# Fitting a minibinder to an XRE family regulator

How can one small protein satisfy a surface that is partly greasy, partly polar and partly charged? The target, an XRE family transcriptional regulator from Haemophilus parahaemolyticus, poses that problem. Its site combines a helical face of small, hydrophobic and amide-bearing residues with a neighbouring region rich in arginine. A binder must cover the nonpolar surface while finding partners for the polar groups it takes out of water.

Target sequence, possibly one domain of the full protein: MDNLKPNAKEFYNPSPEYISGLIAIIQNKTGFSLAKIDYMLGLSRGTLRNYMRDPQTDERYRPHPYTVQFTLEELIKNLQAEKSE

Starting minibinder, 94 residues: SIEFLLALIDILASEVPVPPEVQKAIEELKKNGKASKETREELVKLYKEKIKKEKNPEFKEDYEEALDVLEGTNSGVSIAIGILQLLIAIKRQQ

Here is the predicted structure of the unmutated complex.
């Protein structure tokens, strides 16, 4: 039970480097634009970009919510499972 | 950590033609954990040139998004994210 996901208390990583890496993995595997991923997640255009900005210097930065992180992680798992028959 | 981004950059860099300005920035990130001001300025100029030359609005937007991530401070993480986004933009056009 302690390793059950979703579980923000244990697994949330709010860093822009982490979410940027997840996004890059998805873009590399799918060829999707950043705007396409925003749309798929039901986010307004430009939302994922704001998660990737420098939190020290860019006022437009917002930390991603765990729900977005979890959704991207699950999408990656689904993309990896596509090779299974 | 920046190591996660660098690993992804290595994967993408093996799959696309890497501009010299980007290769220089990658080397500086690996050596120093950041890029020099001069190298960052060269990257910004490269991204702006790609935006100006691109006729397809979707690919133009890809480069604009990569530039927007790059703009700001000269932190190593921000530079790595900007590079990663540019390499993705290049790959999407192949």
């Amino acid at each position: 039970m302690d390793n059950l996901k979703p579980n923000a208390k244990e697994f949330y990583n709010p860093s822009p480097e982490y979410i940027s890496g997840l996004i890059a993995i998805i873009q590399n595997k799918t060829g999707f634009s950043l705007a396409k991923i925003d749309y798929m997640l039901g986010l307004s255009r430009g939302t994922l970009r704001n998660y990737m900005r420098d939190p020290q210097t860019d006022e437009r930065y917002r930390p991603h919510p765990y729900t977005v992180q979890f959704t991207l992680e699950e999408l990656i798992k689904n993309l990896q499972a596509e090779k299974s028959e | 950590s920046i190591e996660f981004l660098l690993a992804l950059i290595d994967i993408l860099a093996s799959e696309v033609p890497v501009p010299p300005e980007v290769q220089k920035a990658i080397e500086e990130l690996k050596k120093n954990g950041k890029a020099s001001k001069e190298t960052r300025e060269e990257l910004v100029k490269l991204y702006k040139e790609k935006i100006k030359k691109e006729k397809n609005p979707e690919f133009k937007e890809d480069y604009e998004e990569a530039l927007d991530v790059l703009e700001g401070t000269n932190s190593g993480v921000s530079i790595a994210i900007g590079i990663l986004q540019l390499l993705i933009a290049i790959k999407r056009q192949q």

The binder meets the site mainly through helices 1, 4 and 5. Each variant is made from the current lead, the best design so far, and compared with it. All structures here are modelled, so every effect on binding is a prediction, not a measurement.

## 1. D68N

Does D68N, in helix 4, disrupt the binder's association with the target?

Prediction: No, association is essentially unaffected. The binder's Asp68 lies against the target's Arg49 and forms salt bridges with Arg49, Arg53 and Arg60. Neutral Asn68 holds no lasting contact. Elsewhere, the binder's Glu15 gains a hydrogen bond to the target's Asn28 and its Glu58 reaches Ser33 and Ala35, while its Glu65, Ile81 and Arg92 give up some contacts. These shifts may offset the lost charge pairing. The starting design remains the lead.

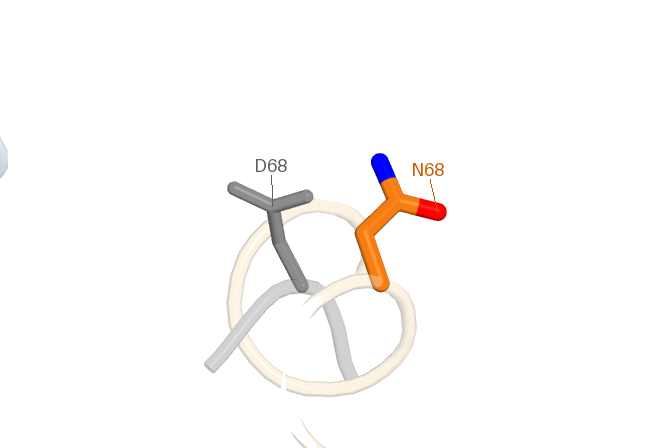
D68N with the old binder laid onto the new pose, the old side chain gray and the new one orange; target residues, blue in the close-ups, are too distant to be drawn here. Here and below, any dashes link polar atoms that lie close in one sampled model; the text follows the consensus of the predictions, so the two can differ.

## 2. F4I

Characterise the effect of F4I, in helix 1, on binding to the target.

Prediction: Strongly unfavourable; binding suffers greatly. The binder's Phe4 rests on the target's Tyr18, Gly21 and Ile25, whereas Ile4 makes no persistent contact. Glycine has no side chain, so it leaves a hollow that a broad ring can cover. Isoleucine is also hydrophobic, but probably lacks the reach and flat shape for the job. Phe4 stays.

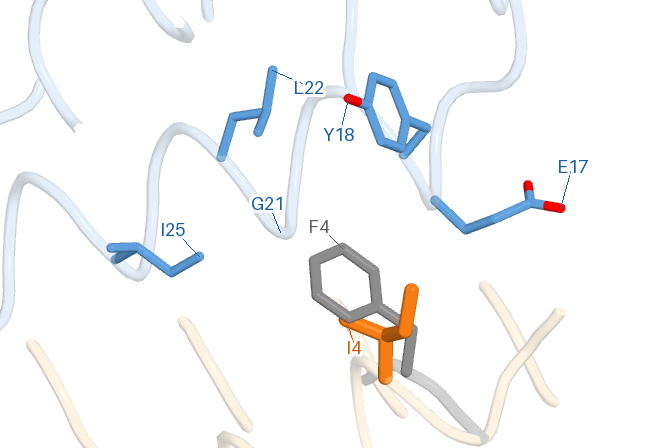
F4I beside the target's Glu17, Tyr18, Gly21, Leu22 and Ile25.

## 3. E65D

E65D, in helix 4: keep or toss, binding-wise?

Prediction: Keep; binding improves. The binder's Glu65 sits against the target's Leu34 and Arg49. Asp65 preserves both contacts and adds a salt bridge to Arg49. The charge is unchanged, so the gain plausibly comes from a carboxylate better placed to meet the arginine in this design. This variant becomes the current lead.

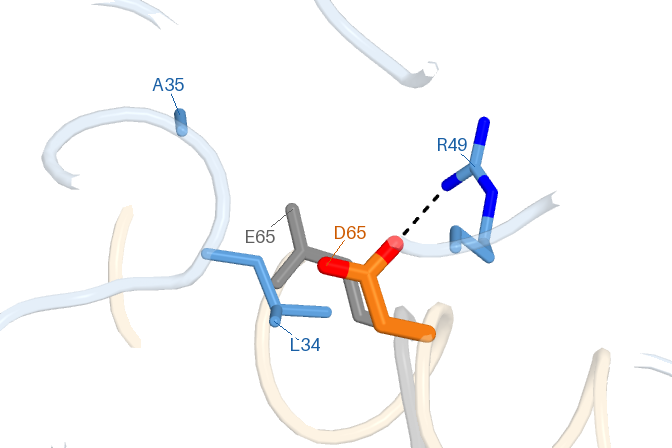
E65D with the target's Leu34, Ala35 and Arg49.

## 4. E15Q

Does E15Q, in helix 1, disrupt association with the target?

Prediction: Yes, association is weakened. The binder's Glu15 only grazes the target's Asn28, and Gln15 does the same, so the contacts do not explain the loss. The mutation removes a negative charge with little change in size, which could matter at longer range or within the binder itself. Glu15 is retained.

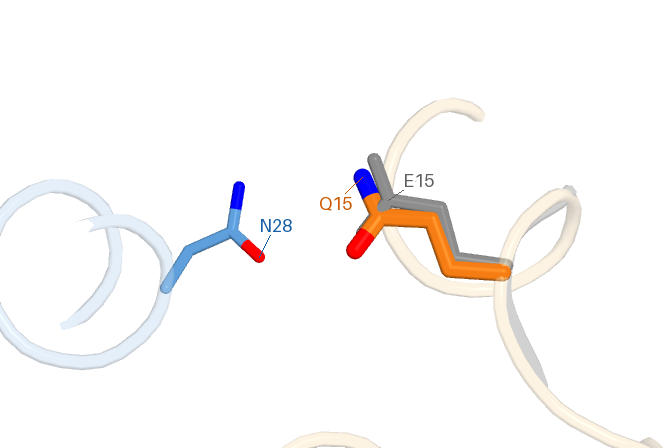
E15Q near the target's Asn28.

## 5. L12E and L84F

Characterise the combined effect on binding of L12E, in helix 1, and L84F, in helix 5.

Prediction: Strongly unfavourable; binding falls sharply. In the current lead, the binder's Leu12 leans on the target's Asn28 and its Leu84 covers Ala24. The variant cannot be placed reliably on the target, so there are no new contacts to read. Glutamate may be costly to bury, and phenylalanine may crowd a space that suits leucine. Either or both could be responsible, and neither is carried forward.

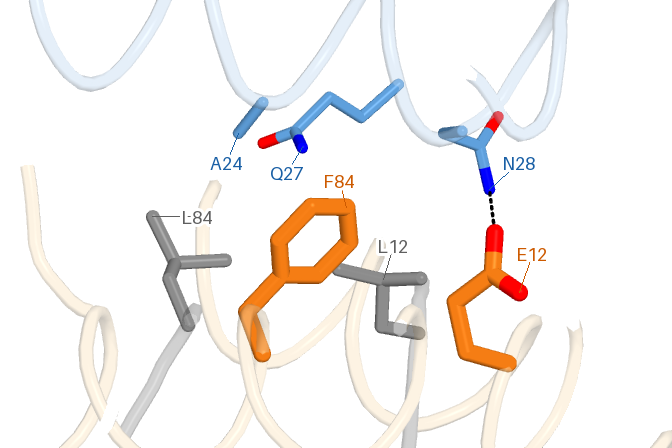
L84F and L12E with the target's Ala24, Gln27 and Asn28.

## 6. L8D

L8D, in helix 1: keep or toss, binding-wise?

Prediction: Toss; binding is much worse. The binder's Leu8 nestles against the target's Gly21 and Ile25, next to Phe4. With Asp8, the model finds no dependable binding arrangement. The likely reason is that aspartate removes hydrophobic surface and brings a charge to a patch with nothing to compensate for its lost water. Leu8 stays.

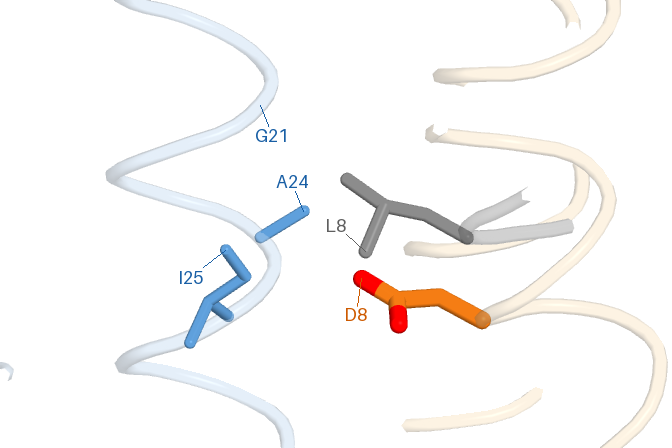
L8D facing the target's Gly21, Ala24 and Ile25.

## 7. S1D

Does S1D, at the binder's amino terminus, disrupt association with the target?

Prediction: No, association is about the same. The binder's Ser1 hydrogen-bonds through its backbone to the target's Glu17. Asp1 instead sets a negative charge near that glutamate. Like charges repel, but a chain end can probably move aside or stay hydrated, softening the penalty. The current lead is unchanged.

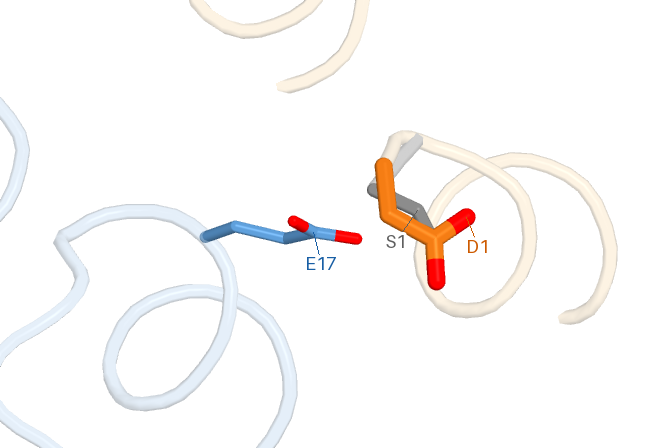
S1D next to the target's Glu17.

## 8. I88T

Characterise the effect of I88T, in helix 5, on binding.

Prediction: Unfavourable; binding suffers. The binder's Ile88 spans the target's Ala24 and Gln27. Smaller Thr88 touches only Gln27, and a new contact between the binder's Lys91 and the target's Asn28 does not make up the difference. Threonine seems to give up the contact with Ala24 without supplying a hydrogen bond in exchange. Ile88 remains in the current lead.

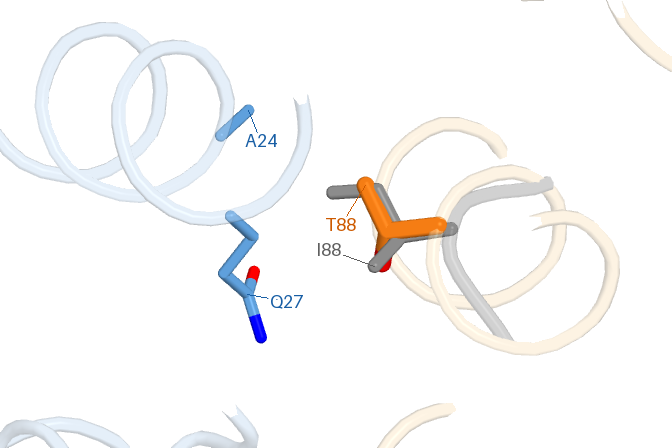
I88T with the target's Ala24 and Gln27.

## 9. T73S

T73S, in the loop between helices 4 and 5: keep or toss, binding-wise?

Prediction: Keep; binding improves. The binder's Thr73 touches the target's Asp54 and hydrogen-bonds to it, and Ser73 does likewise. The contacts therefore leave the gain unexplained. Losing a methyl group might let the loop settle more comfortably while the hydroxyl still serves the carboxylate. This variant is the new lead.

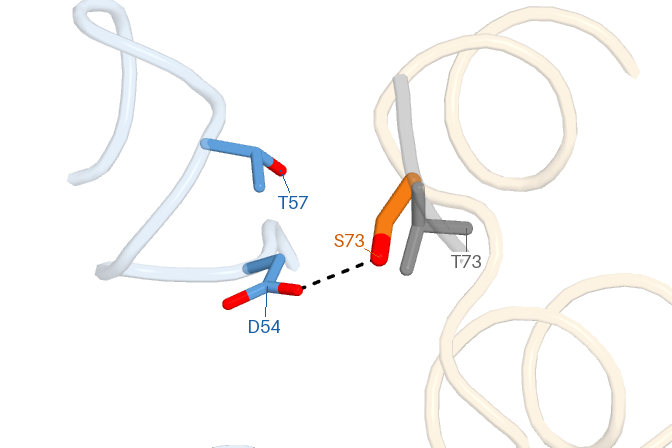
T73S beside the target's Asp54 and Thr57.

## 10. V69I and I88N

Do V69I, in helix 4, and I88N, in helix 5, together disrupt association with the target?

Prediction: No, association is promoted. The binder's Val69 scarcely reaches the target's Arg49 and Met52, while the larger Ile69 settles against both. The binder's Asn88 trades isoleucine's packing on the target's Ala24 for hydrogen bonds to the backbone of Ala24 and Asn28, and lies against Gln27 and Asn28. Unlike threonine, this polar replacement finds hydrogen-bond partners.

Elsewhere, the binder's Glu15 gains a hydrogen bond to the target's Asn28, and its Glu61 rests on Arg45. Its Phe4 loses touch with Ile25, its Arg92 leaves Phe32, and its Lys91 keeps only the backbone bond to Asn28. Both mutations look chemically useful, but their contributions cannot be separated. Both enter the current lead.

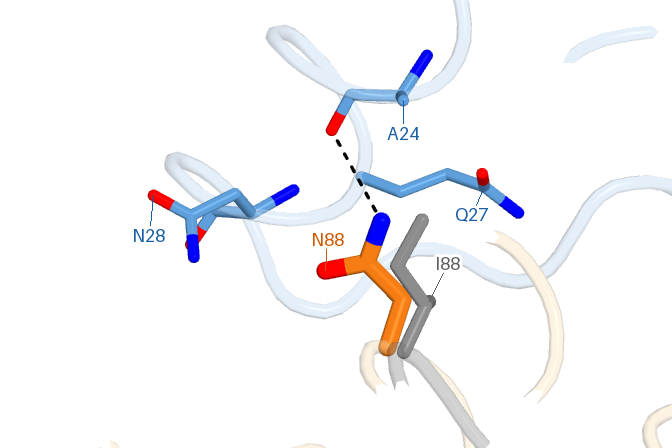
I88N with the target's Ala24, Gln27 and Asn28.

## 11. E38K

Characterise the effect of E38K, in helix 3, on binding.

Prediction: Neutral; binding is essentially unaltered. Neither Glu38 nor Lys38 of the binder makes sustained contact with the target. Even a charge reversal is tolerated here, presumably because the position lies away from the interface. The current lead keeps Glu38.

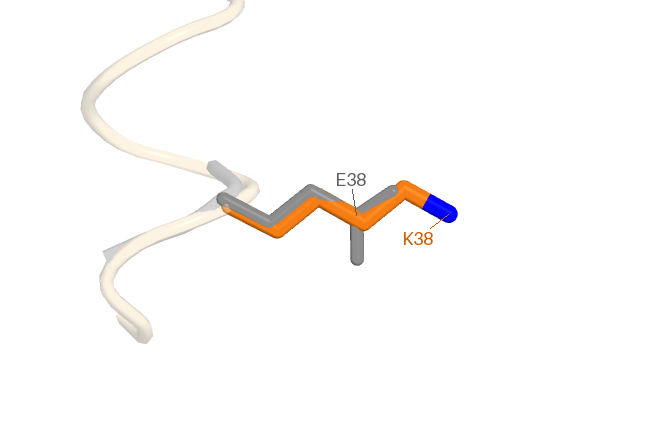
E38K, with no target residue near enough to be drawn.

## 12. S1H

S1H, at the amino terminus: keep or toss, binding-wise?

Prediction: Either; binding is about the same. The binder's Ser1 now only brushes the target's Glu17, as does His1. Serine, aspartate and histidine differ in size and charge, so their similar results suggest that this side chain contributes little. Ser1 stays.

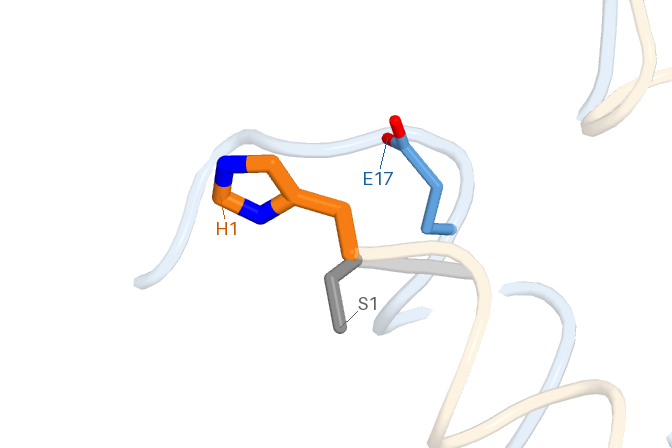
S1H near the target's Glu17.

## 13. E61K and K91Q

Do E61K, in helix 4, and K91Q, in helix 5, together disrupt association with the target?

Prediction: Yes, association is disrupted. The binder's Glu61 lies against the target's Arg45 and forms a salt bridge with it. Lys61 forfeits this and brings a positive charge near Arg49. The binder's Lys91 hydrogen-bonds to the backbone of the target's Asn28, and Gln91 still bonds to that residue. Meanwhile, the binder's Asp62 picks up contacts with the target's Ser33 and Leu34, and its Asp68 stops packing against Arg49. Charge reversal beside the arginines is the more obvious suspect, but the variant does not isolate it. Both mutations are dropped.

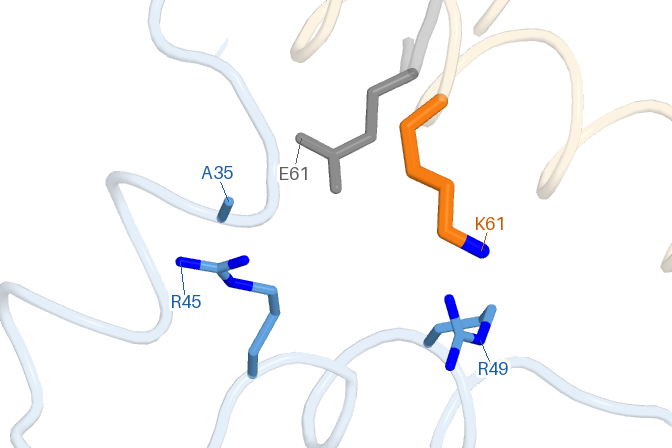
E61K with the target's Ala35, Arg45 and Arg49.

## 14. D65E

Characterise the effect on binding of D65E, which restores the original residue in helix 4.

Prediction: Neutral; binding hardly changes. The binder's Asp65 now forms salt bridges with the target's Arg45 and Arg49. Glu65 keeps the bridge to Arg49 and the packing on Leu34 and Arg49, though it loses Arg45, and the binder's Glu61 no longer packs against that arginine. In the starting design, Glu65 lacks the Arg49 bridge. Taken with variant 3, this suggests that pairing with Arg49 matters more than which acid does it. The current lead keeps Asp65.

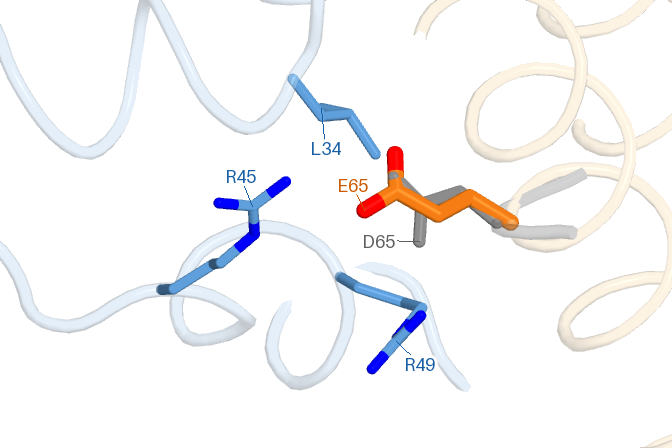
D65E with the target's Leu34, Arg45 and Arg49.

## 15. D68E and K91E

D68E, in helix 4, with K91E, in helix 5: keep or toss, binding-wise?

Prediction: Toss; binding worsens greatly. The binder's Glu68 reproduces the contacts of Asp68, including salt bridges to the target's Arg49, Arg53 and Arg60. Its Glu91 hydrogen-bonds to the target's Asn28, replacing lysine's bond to that residue's backbone. So small a change in contacts does not account for so large a loss. The longer acid might be strained, or a negative charge might be unwelcome near the backbone carbonyls at the end of the target's helix. Neither mutation can be singled out, and neither is kept.

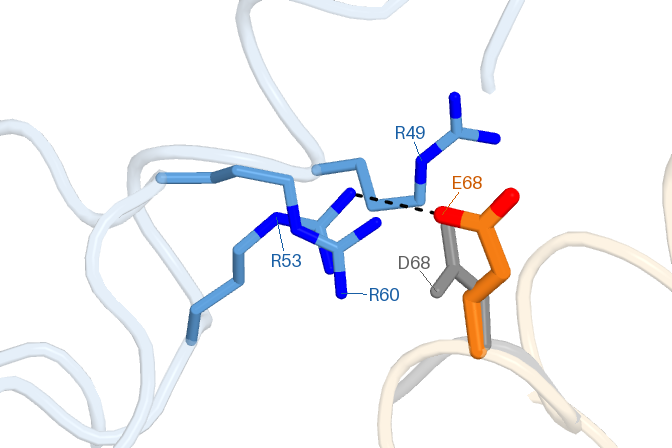
D68E with the target's Arg49, Arg53 and Arg60.

## 16. L5Y

Does L5Y, in helix 1, disrupt association with the target?

Prediction: Yes, association is severely disrupted. The binder's Leu5 lies along the target's Glu17, whereas the Tyr5 variant yields no trustworthy bound arrangement. A rigid, bulky ring may not fit where leucine does, keeping helix 1 from seating. Leu5 stays.

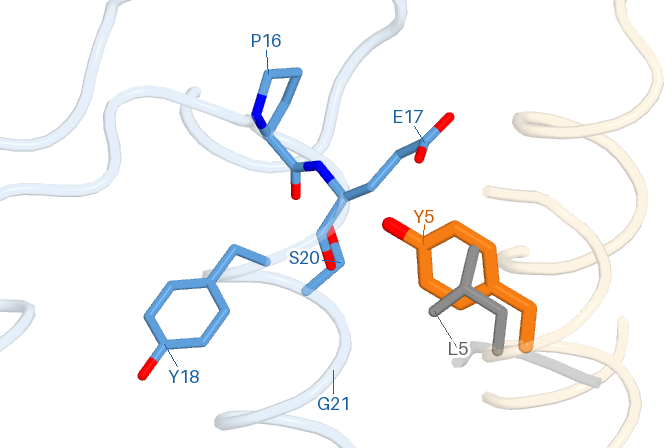
L5Y beside the target's Pro16, Glu17, Tyr18, Ser20 and Gly21.

## The resulting design

The best design overall is variant 10, carrying E65D, V69I, T73S and I88N. It is predicted to bind far better than the starting design, and its interface is modelled with confidence.

Final sequence: SIEFLLALIDILASEVPVPPEVQKAIEELKKNGKASKETREELVKLYKEKIKKEKNPEFKEDYEDALDILEGSNSGVSIAIGILQLLNAIKRQQ

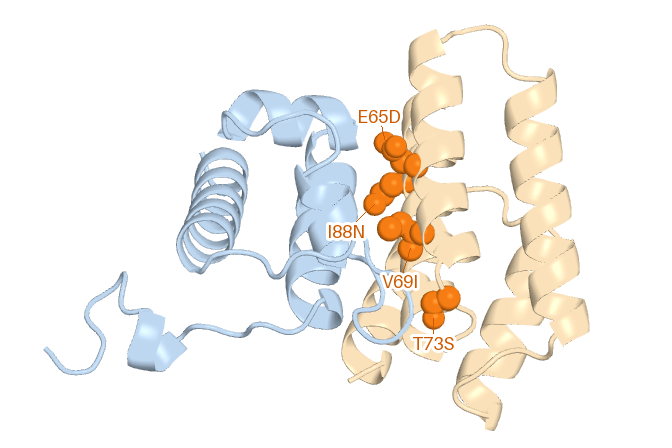
The whole final complex, with the target pale blue, the binder pale orange and the side chains that differ from the start as orange spheres.

## What this target wants

The predictions favour a closely fitted hydrophobic face on binder helix 1: aromatic Phe4 over the target's Tyr18 and Gly21, Leu8 against Gly21 and Ile25, and Leu5 along Glu17. Avoid isoleucine at 4, aspartate at 8 and tyrosine at 5. The binder's Leu12 and Leu84 are best left alone, on evidence from changing them together, and glutamate is preferred to glutamine at 15.

Opposite the target's arginines, the predictions favour acids on helix 4. Position 65 appears to need a carboxylate that reaches Arg49, and lysine at 61 is suspect. Asp68 pairs with the arginines, yet asparagine is tolerated there. In the following loop, serine beats threonine at 73 as a partner for the target's Asp54.

Binder Ile69, against the target's Arg49 and Met52, and Asn88, bonded to the target's backbone, are favoured as a pair, while threonine at 88 is not. Lysine is the safer choice at 91, since both variants that replace it lose predicted binding, although each carries another mutation. Positions 1 and 38 tolerate the changes tried and offer no predicted gain.